A phenylalanine sits on an exposed strand of the target, a bacterial organic solvent tolerance-like N-terminal domain-containing protein, flanked by a lysine and an aspartate. The binder is a nanobody modelled against this face. All structures and outcomes here are computational estimates, and none has been measured.

Target: MESLLRNFLIFTSIFIYFNDQLLANESISFDTNINAPLEVDADKMFIDKIALQGGLSGSVSINQGPLNFRADQMEFTFTNNASMPLIKNLYASNGVVISNQDMTATGNNASYSVNNNEIILLGSVTVVNNYTTLRGDKLLIDLETGAINFIADDNQNKRVKGVLMQSEKKDE

Starting nanobody: EVQLVESGGGLVQPGRSLTLSCAASGFTFSPRNMGWYRQAPGKQRELVAAIIVGEIKYADSVKGRFTISRDNAKNSIYLQMNSLRPEDTALYYCAAVDLSEMKRYWGQGTQVTVSS

A model of the two together, with the target as the first chain:
Amino acid sequence: MESLLRNFLIFTSIFIYFNDQLLANESISFDTNINAPLEVDADKMFIDKIALQGGLSGSVSINQGPLNFRADQMEFTFTNNASMPLIKNLYASNGVVISNQDMTATGNNASYSVNNNEIILLGSVTVVNNYTTLRGDKLLIDLETGAINFIADDNQNKRVKGVLMQSEKKDE
Amino acid sequence: EVQLVESGGGLVQPGRSLTLSCAASGFTFSPRNMGWYRQAPGKQRELVAAIIVGEIKYADSVKGRFTISRDNAKNSIYLQMNSLRPEDTALYYCAAVDLSEMKRYWGQGTQVTVSS
Repeated sequence: MESLLRNFLIFTSIFIYFNDQLLANESISFDTNINAPLEVDADKMFIDKIALQGGLSGSVSINQGPLNFRADQMEFTFTNNASMPLIKNLYASNGVVISNQDMTATGNNASYSVNNNEIILLGSVTVVNNYTTLRGDKLLIDLETGAINFIADDNQNKRVKGVLMQSEKKDE
Repeated sequence: EVQLVESGGGLVQPGRSLTLSCAASGFTFSPRNMGWYRQAPGKQRELVAAIIVGEIKYADSVKGRFTISRDNAKNSIYLQMNSLRPEDTALYYCAAVDLSEMKRYWGQGTQVTVSS
């Protein structure tokens, strides 16, 4: 440790930076199943088959395998597949919560791109599990791997802030 | 009360351009779900261009010729129609979604006629 730190002054910064990315990818990740059906619950819905779009409001909840996605309002597009129309893009607003059994992410709004297998959560973003709390402006979730990338993209503050629990000792 | 007011239609020669405007008033509109539709005589209403879930969609027949844009401060959308053709002749409607009701609202339409 001491010789590596001495010889590579940026090694600790690089290691902490990579550990933050790696820990976010390995210890803070979403258990997902992109092949599971979307199960939808809401108070109101519209469907527009001409524009291939729809909307949901009133305590909207979507389940896909282990993933739960909630908001006050959602809007979506779907494919014009004659056999099986599939959701293509989804946008959620007001009180966005994305969760599984182990972790919860909250924000002001989110977008889900099915083609990219990606969720972007924006606005006062917080991610919480049993050991970690992270805060920032933008969170990217890769649904194929469950990996997250937490970004502070406010031009006034480019920093990600969080609490990492020092009592997370796997040996104990 | 939700209102959508279209303007900018008219009679034009093939190859010319028009800009349509639609101003929305009333309550909160979805900034992600506003668009232009058209209906020619004896035809079904079809999508022309829309902002849908933050993405822009164009009908194949107008792609490359028409451009939709939005001014959120004015609750307005625009349709720039270039290289107009006789088959673009139709009544053009603005549509928007009221987020609180999850209901689509339609304007009265503005006529575009491309002739000669």

Numbering is sequential along each chain, not an antibody scheme. Each round edits the incumbent, the best nanobody so far.

## Round 1

Arginine 32 to leucine in CDR1 accompanies valine 97 to phenylalanine in CDR3. Arg32 rests against target Glu75 and Tyr91, and Val97 against target Phe46. Once these edits are in the sequence, predicted affinity is far lower. No reliable placement emerges, leaving the cause unclear, and the starting design remains the incumbent.

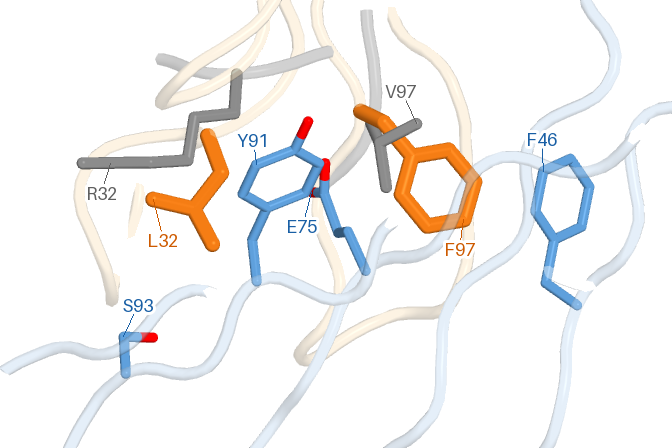
Arginine 32 to leucine and valine 97 to phenylalanine, with old side chains gray, new ones orange, and target Phe46, Glu75 and Tyr91 blue. The close-ups each come from a single predicted structure, whose polar contacts are dashed; the description keeps to bonds found in a majority of the models.

## Round 2

Valine 53 to leucine in CDR2 joins methionine 102 to alanine in CDR3. Val53 touches target Glu75 through Thr77 and Asn89 through Tyr91; Met102 touches target Phe46 and Gly55 through Ser57. The predicted outcome for target engagement is an improvement, and both edits carry forward.

Leu53 gives up target Leu90 and Tyr91, while Ala102 sits against target Lys44, Met45 and Leu56. Binder Ser100 gains a backbone hydrogen bond to target Ser57, and framework Arg45 reaches target Ile50, though binder Ile52 leaves target Thr77. Alanine may let CDR3 settle closer, but neither edit is tested alone.

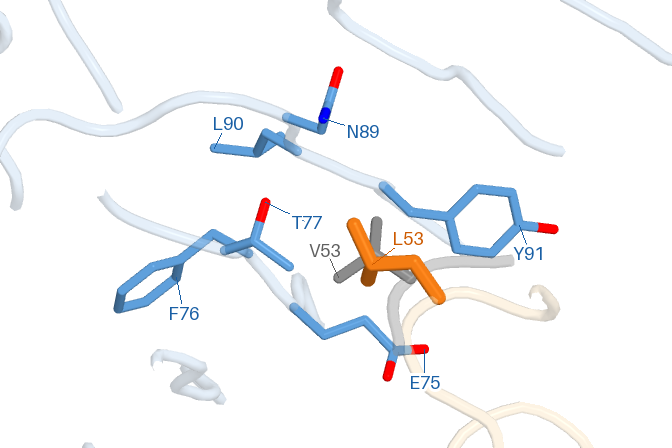
Valine 53 to leucine, beside target Glu75, Phe76, Thr77 and Asn89.

## Round 3

Glutamate 101 to leucine comes with alanine 102 to serine. Glu101 forms a salt bridge with target Lys44, which Ala102 also touches. The nanobody ends up binding far worse in the prediction, with no dependable pose. Losing the charge pair could be responsible, as could burying a hydroxyl.

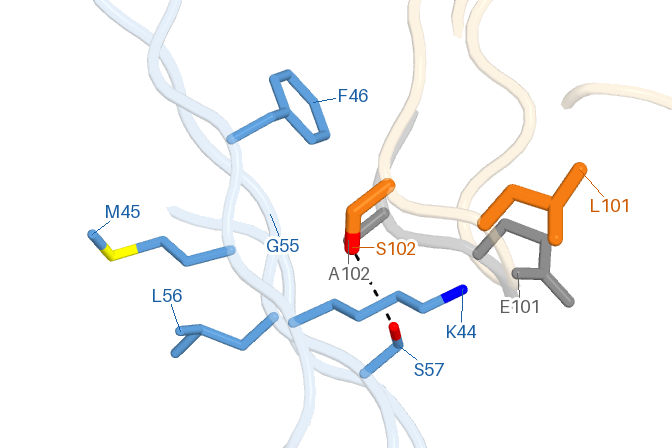
Glutamate 101 to leucine and alanine 102 to serine, near target Lys44, Met45 and Leu56.

## Round 4

CDR1 takes arginine 32 to asparagine and asparagine 33 to tyrosine. The incumbent's Arg32 makes a salt bridge with target Glu75 and touches Tyr91; its Asn33 hydrogen-bonds to target Gln53. If we introduce both, we see looser predicted binding.

Asn32 hydrogen-bonds to target Glu75, Tyr33 merely leans on target Gln53, and framework Tyr37 loses target Ala51. Weaker polar pairing is a plausible cause.

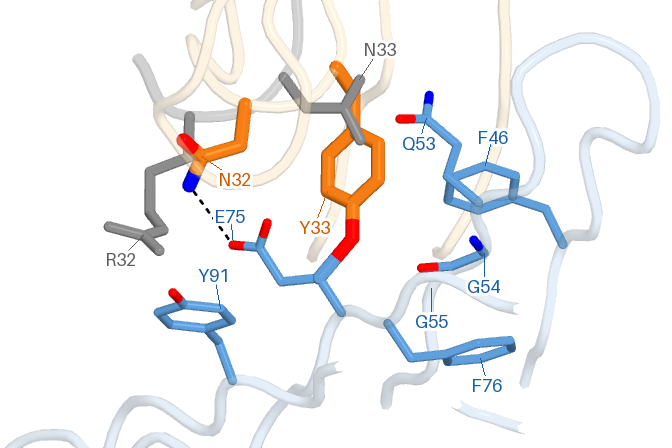
Arginine 32 to asparagine and asparagine 33 to tyrosine, with target Gln53, Glu75 and Tyr91.

## Round 5

Arginine 32 to tyrosine and leucine 53 to phenylalanine replace two neighbours of target Glu75, one charge-paired and one packed against it. For modelled binding, the pair is severely detrimental. No convincing complex forms; the missing charge or the aromatic bulk could be at fault.

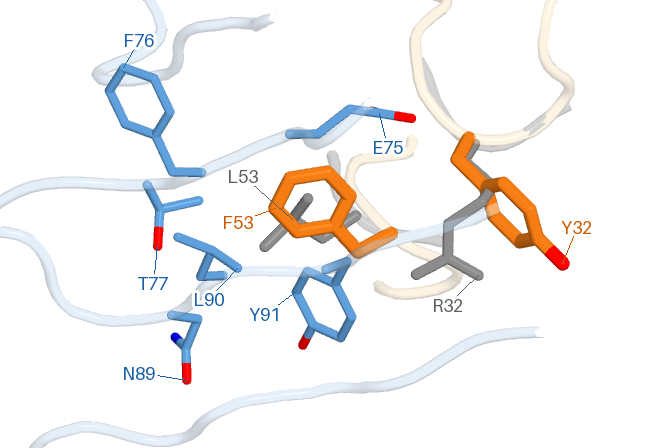
Arginine 32 to tyrosine and leucine 53 to phenylalanine, near target Glu75, Thr77 and Tyr91.

## Round 6

Arginine 32 to histidine accompanies leucine 99 to valine in CDR3. Both original residues contact target Glu75, and Leu99 also meets target Gln73. With these edits in place, computed affinity is lower.

Val99 keeps both partners, whereas His32 retains only target Tyr91. The lost salt bridge is a likely cost, although the shorter valine may contribute.

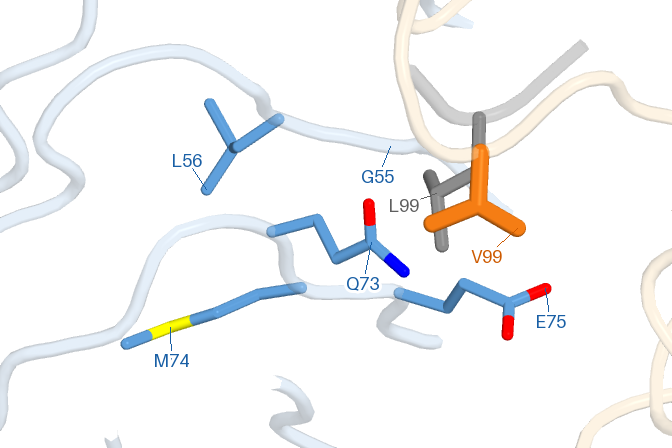
Leucine 99 to valine, beside target Gln73 and Glu75.

## Round 7

Isoleucine 56 to proline in CDR2 joins valine 97 to phenylalanine. Ile56 has no persistent target contact, while Val97 touches target Phe46. The outcome for modelled engagement is a large loss.

Pro56 remains unengaged, Phe97 adds target Gly55, and binder Ala102 loses target Leu56. The ring may displace CDR3, or proline may strain the backbone.

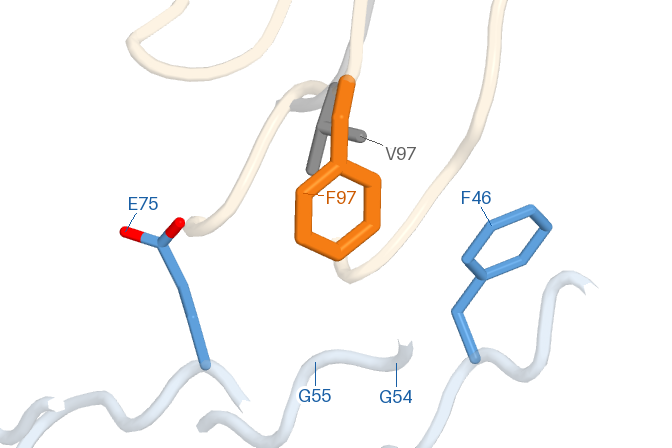
Valine 97 to phenylalanine, with target Phe46 and Gly55.

## Round 8

Leucine 99 to tryptophan alone enlarges the side chain lying on target Gln73 and Glu75. The nanobody is predicted to end up binding much worse.

Trp99 touches the same pair. Binder Lys57 gains a hydrogen bond to the backbone of target Ala51, while binder Arg45 loses target Ile50. These distant changes suggest that accommodating the indole shifts the whole nanobody.

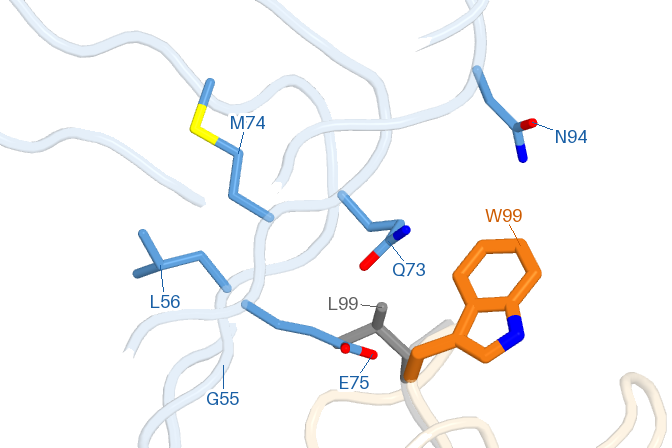
Leucine 99 to tryptophan, near target Gln73, Met74 and Glu75.

## Round 9

Serine 30 to proline alters a CDR1 residue that only grazes target Glu75. If we introduce it, predicted binding holds about steady, and the incumbent keeps serine.

Pro30 makes no lasting contact. Binder Lys57 bonds to the target's Ala51 backbone and binder Leu99 reaches target Gly55, without evident benefit. Position 30 appears peripheral.

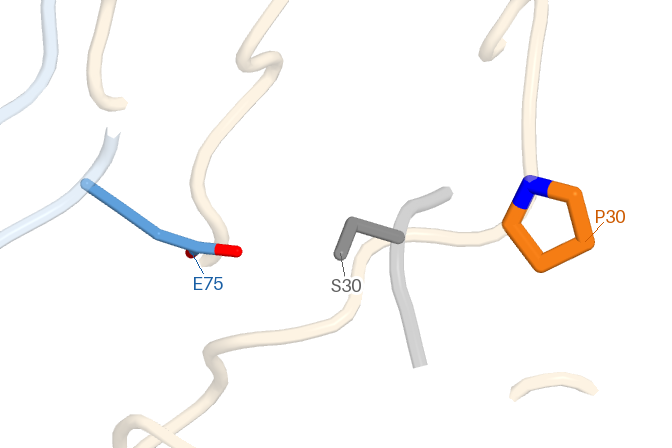
Serine 30 to proline, beside target Glu75.

## Round 10

Asparagine 33 to glutamine and leucine 99 to tryptophan change, respectively, the hydrogen-bond partner of target Gln53 and the residue covering target Gln73 and Glu75. For predicted binding, this is strongly detrimental. No trustworthy pose results. Tryptophan alone already does harm, so glutamine's share is unknown.

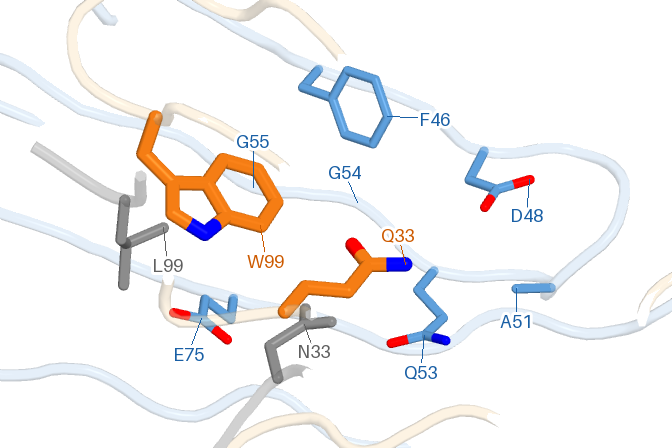
Asparagine 33 to glutamine and leucine 99 to tryptophan, with target Gln53 and Glu75.

## Round 11

Arginine 32 to tryptophan and leucine 99 to glutamine replace the salt bridge and a nonpolar contact at target Glu75. Once both are present, expected affinity is far lower.

Trp32 touches only target Tyr91. Gln99 hydrogen-bonds to target Glu75, and the binder's Ser100 backbone to target Gln73. Extra hydrogen bonds apparently cannot make up for what is removed.

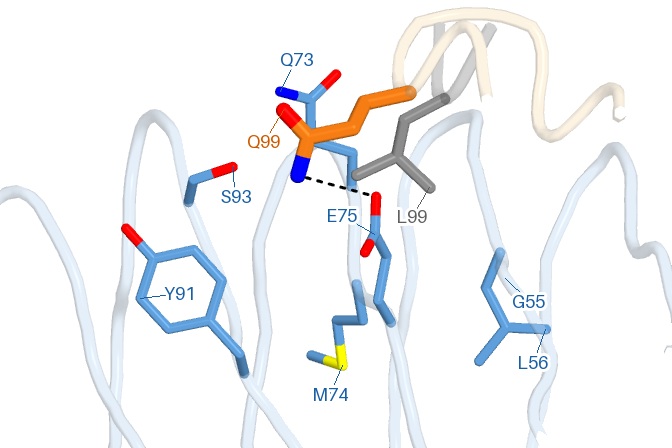
Leucine 99 to glutamine, near target Gln73 and Glu75.

## Round 12

Asparagine 33 to tyrosine accompanies leucine 99 to glutamine. Asn33 bonds to target Gln53, and Leu99 lies across target Gln73 and Glu75. The computed outcome for engagement is a heavy loss. Without a credible pose the cause stays open, though both edits also appear in earlier unfavourable pairs.

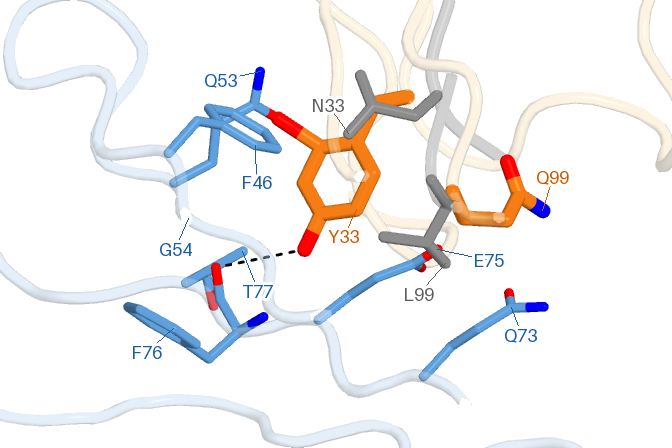
Asparagine 33 to tyrosine and leucine 99 to glutamine, with target Gln53, Gln73 and Glu75.

## Round 13

Arginine 104 to glutamine changes the CDR3 residue that forms a salt bridge with target Asp48. The nanobody ends up binding better in the prediction, and this becomes the incumbent.

Gln104 hydrogen-bonds to target Asp48 and also lies against Phe46. Framework Tyr37 and Leu47 gain packing on target Asp48 and Ala51, respectively. The shorter, neutral amide probably fits more snugly while still offering the aspartate a partner.

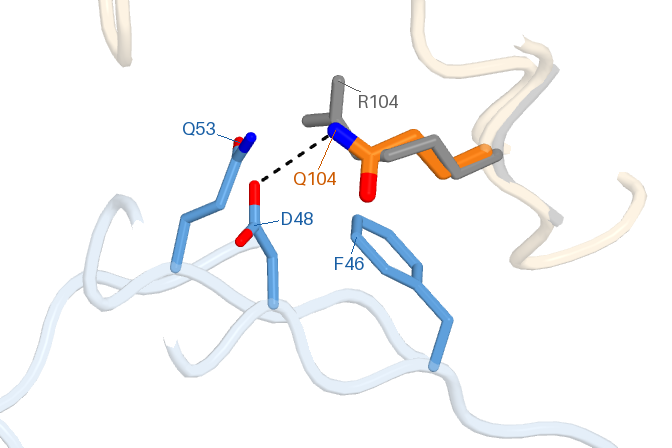
Arginine 104 to glutamine, beside target Phe46 and Asp48.

## Round 14

Leucine 53 to glutamine joins glutamine 104 to phenylalanine. Leu53 covers target Glu75 through Thr77 and Asn89, and Gln104 spans target Phe46 and Asp48. If we introduce both, modelled binding stays about level, so neither is kept.

Binder Gln53 hydrogen-bonds to the target backbone at Glu75 and Asn89. Phe104 keeps both neighbours without the hydrogen bond. Packing may suffice at 104, or the edits may offset each other.

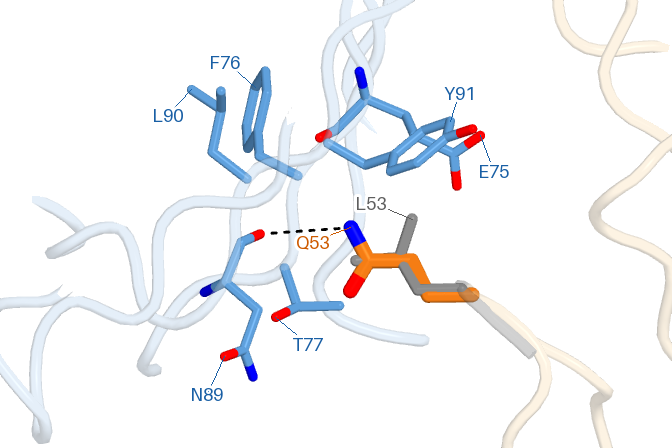
Leucine 53 to glutamine, with target Glu75, Thr77 and Asn89.

## Round 15

Lysine 103 to methionine comes with glutamine 104 to threonine. Lys103 only brushes target Phe46, whereas Gln104 engages it and target Asp48. For predicted binding, the pair is detrimental.

Both new residues merely skim Phe46. Binder Tyr37 loses its packing on target Asp48, and binder Ala102 loses target Leu56. Threonine seems too short to span this patch, though methionine's effect is not isolated.

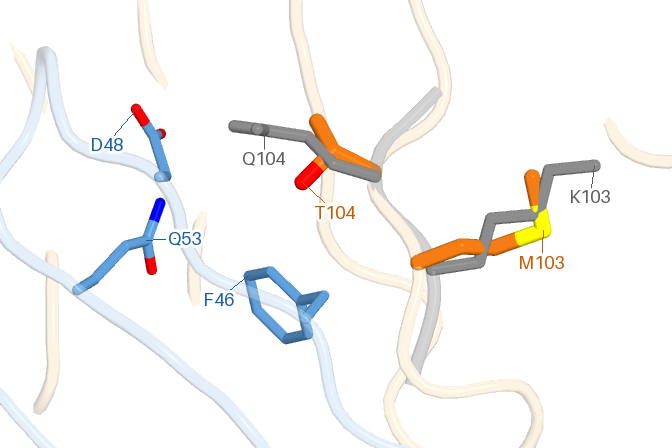
Lysine 103 to methionine and glutamine 104 to threonine, near target Phe46 and Asp48.

## What the target wants

The best design is the round 13 incumbent, carrying valine 53 to leucine, methionine 102 to alanine and arginine 104 to glutamine. Its predicted binding is far better than the starting nanobody's, with moderate confidence in the interface.

Final nanobody: EVQLVESGGGLVQPGRSLTLSCAASGFTFSPRNMGWYRQAPGKQRELVAAIILGEIKYADSVKGRFTISRDNAKNSIYLQMNSLRPEDTALYYCAAVDLSEAKQYWGQGTQVTVSS

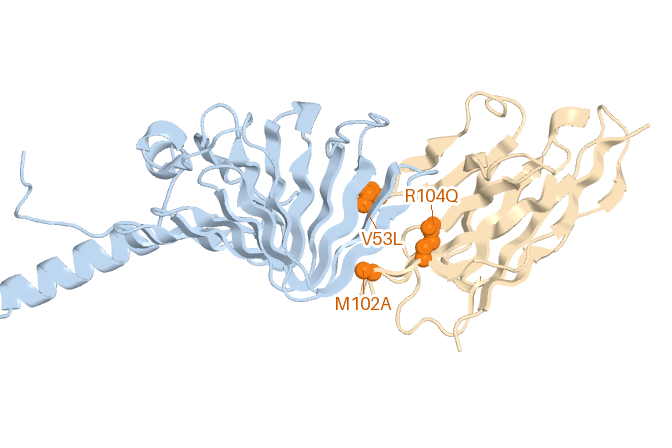
The final complex, with the target pale blue, the binder pale orange, and side chains that differ from the start as orange spheres.

The predictions favor surrounding target Glu75 with positive Arg32, aliphatic Leu53 and Leu99, and the small amide of Asn33, which also bonds to target Gln53. In CDR3 they favor acidic Glu101 opposite target Lys44, compact Val97 and Ala102, and a neutral residue at 104 that reaches both target Phe46 and Asp48. Framework Tyr37, Arg45 and Leu47 cover the target loop at Ile50 and Ala51.

The predictions disfavor tryptophan at 99 and, on the weaker evidence of paired edits, aromatic rings at 32, 33, 53 or 97 and removal of the Arg32 or Glu101 charges. On this target, they appear to reward close fit more than added bulk or extra hydrogen bonds.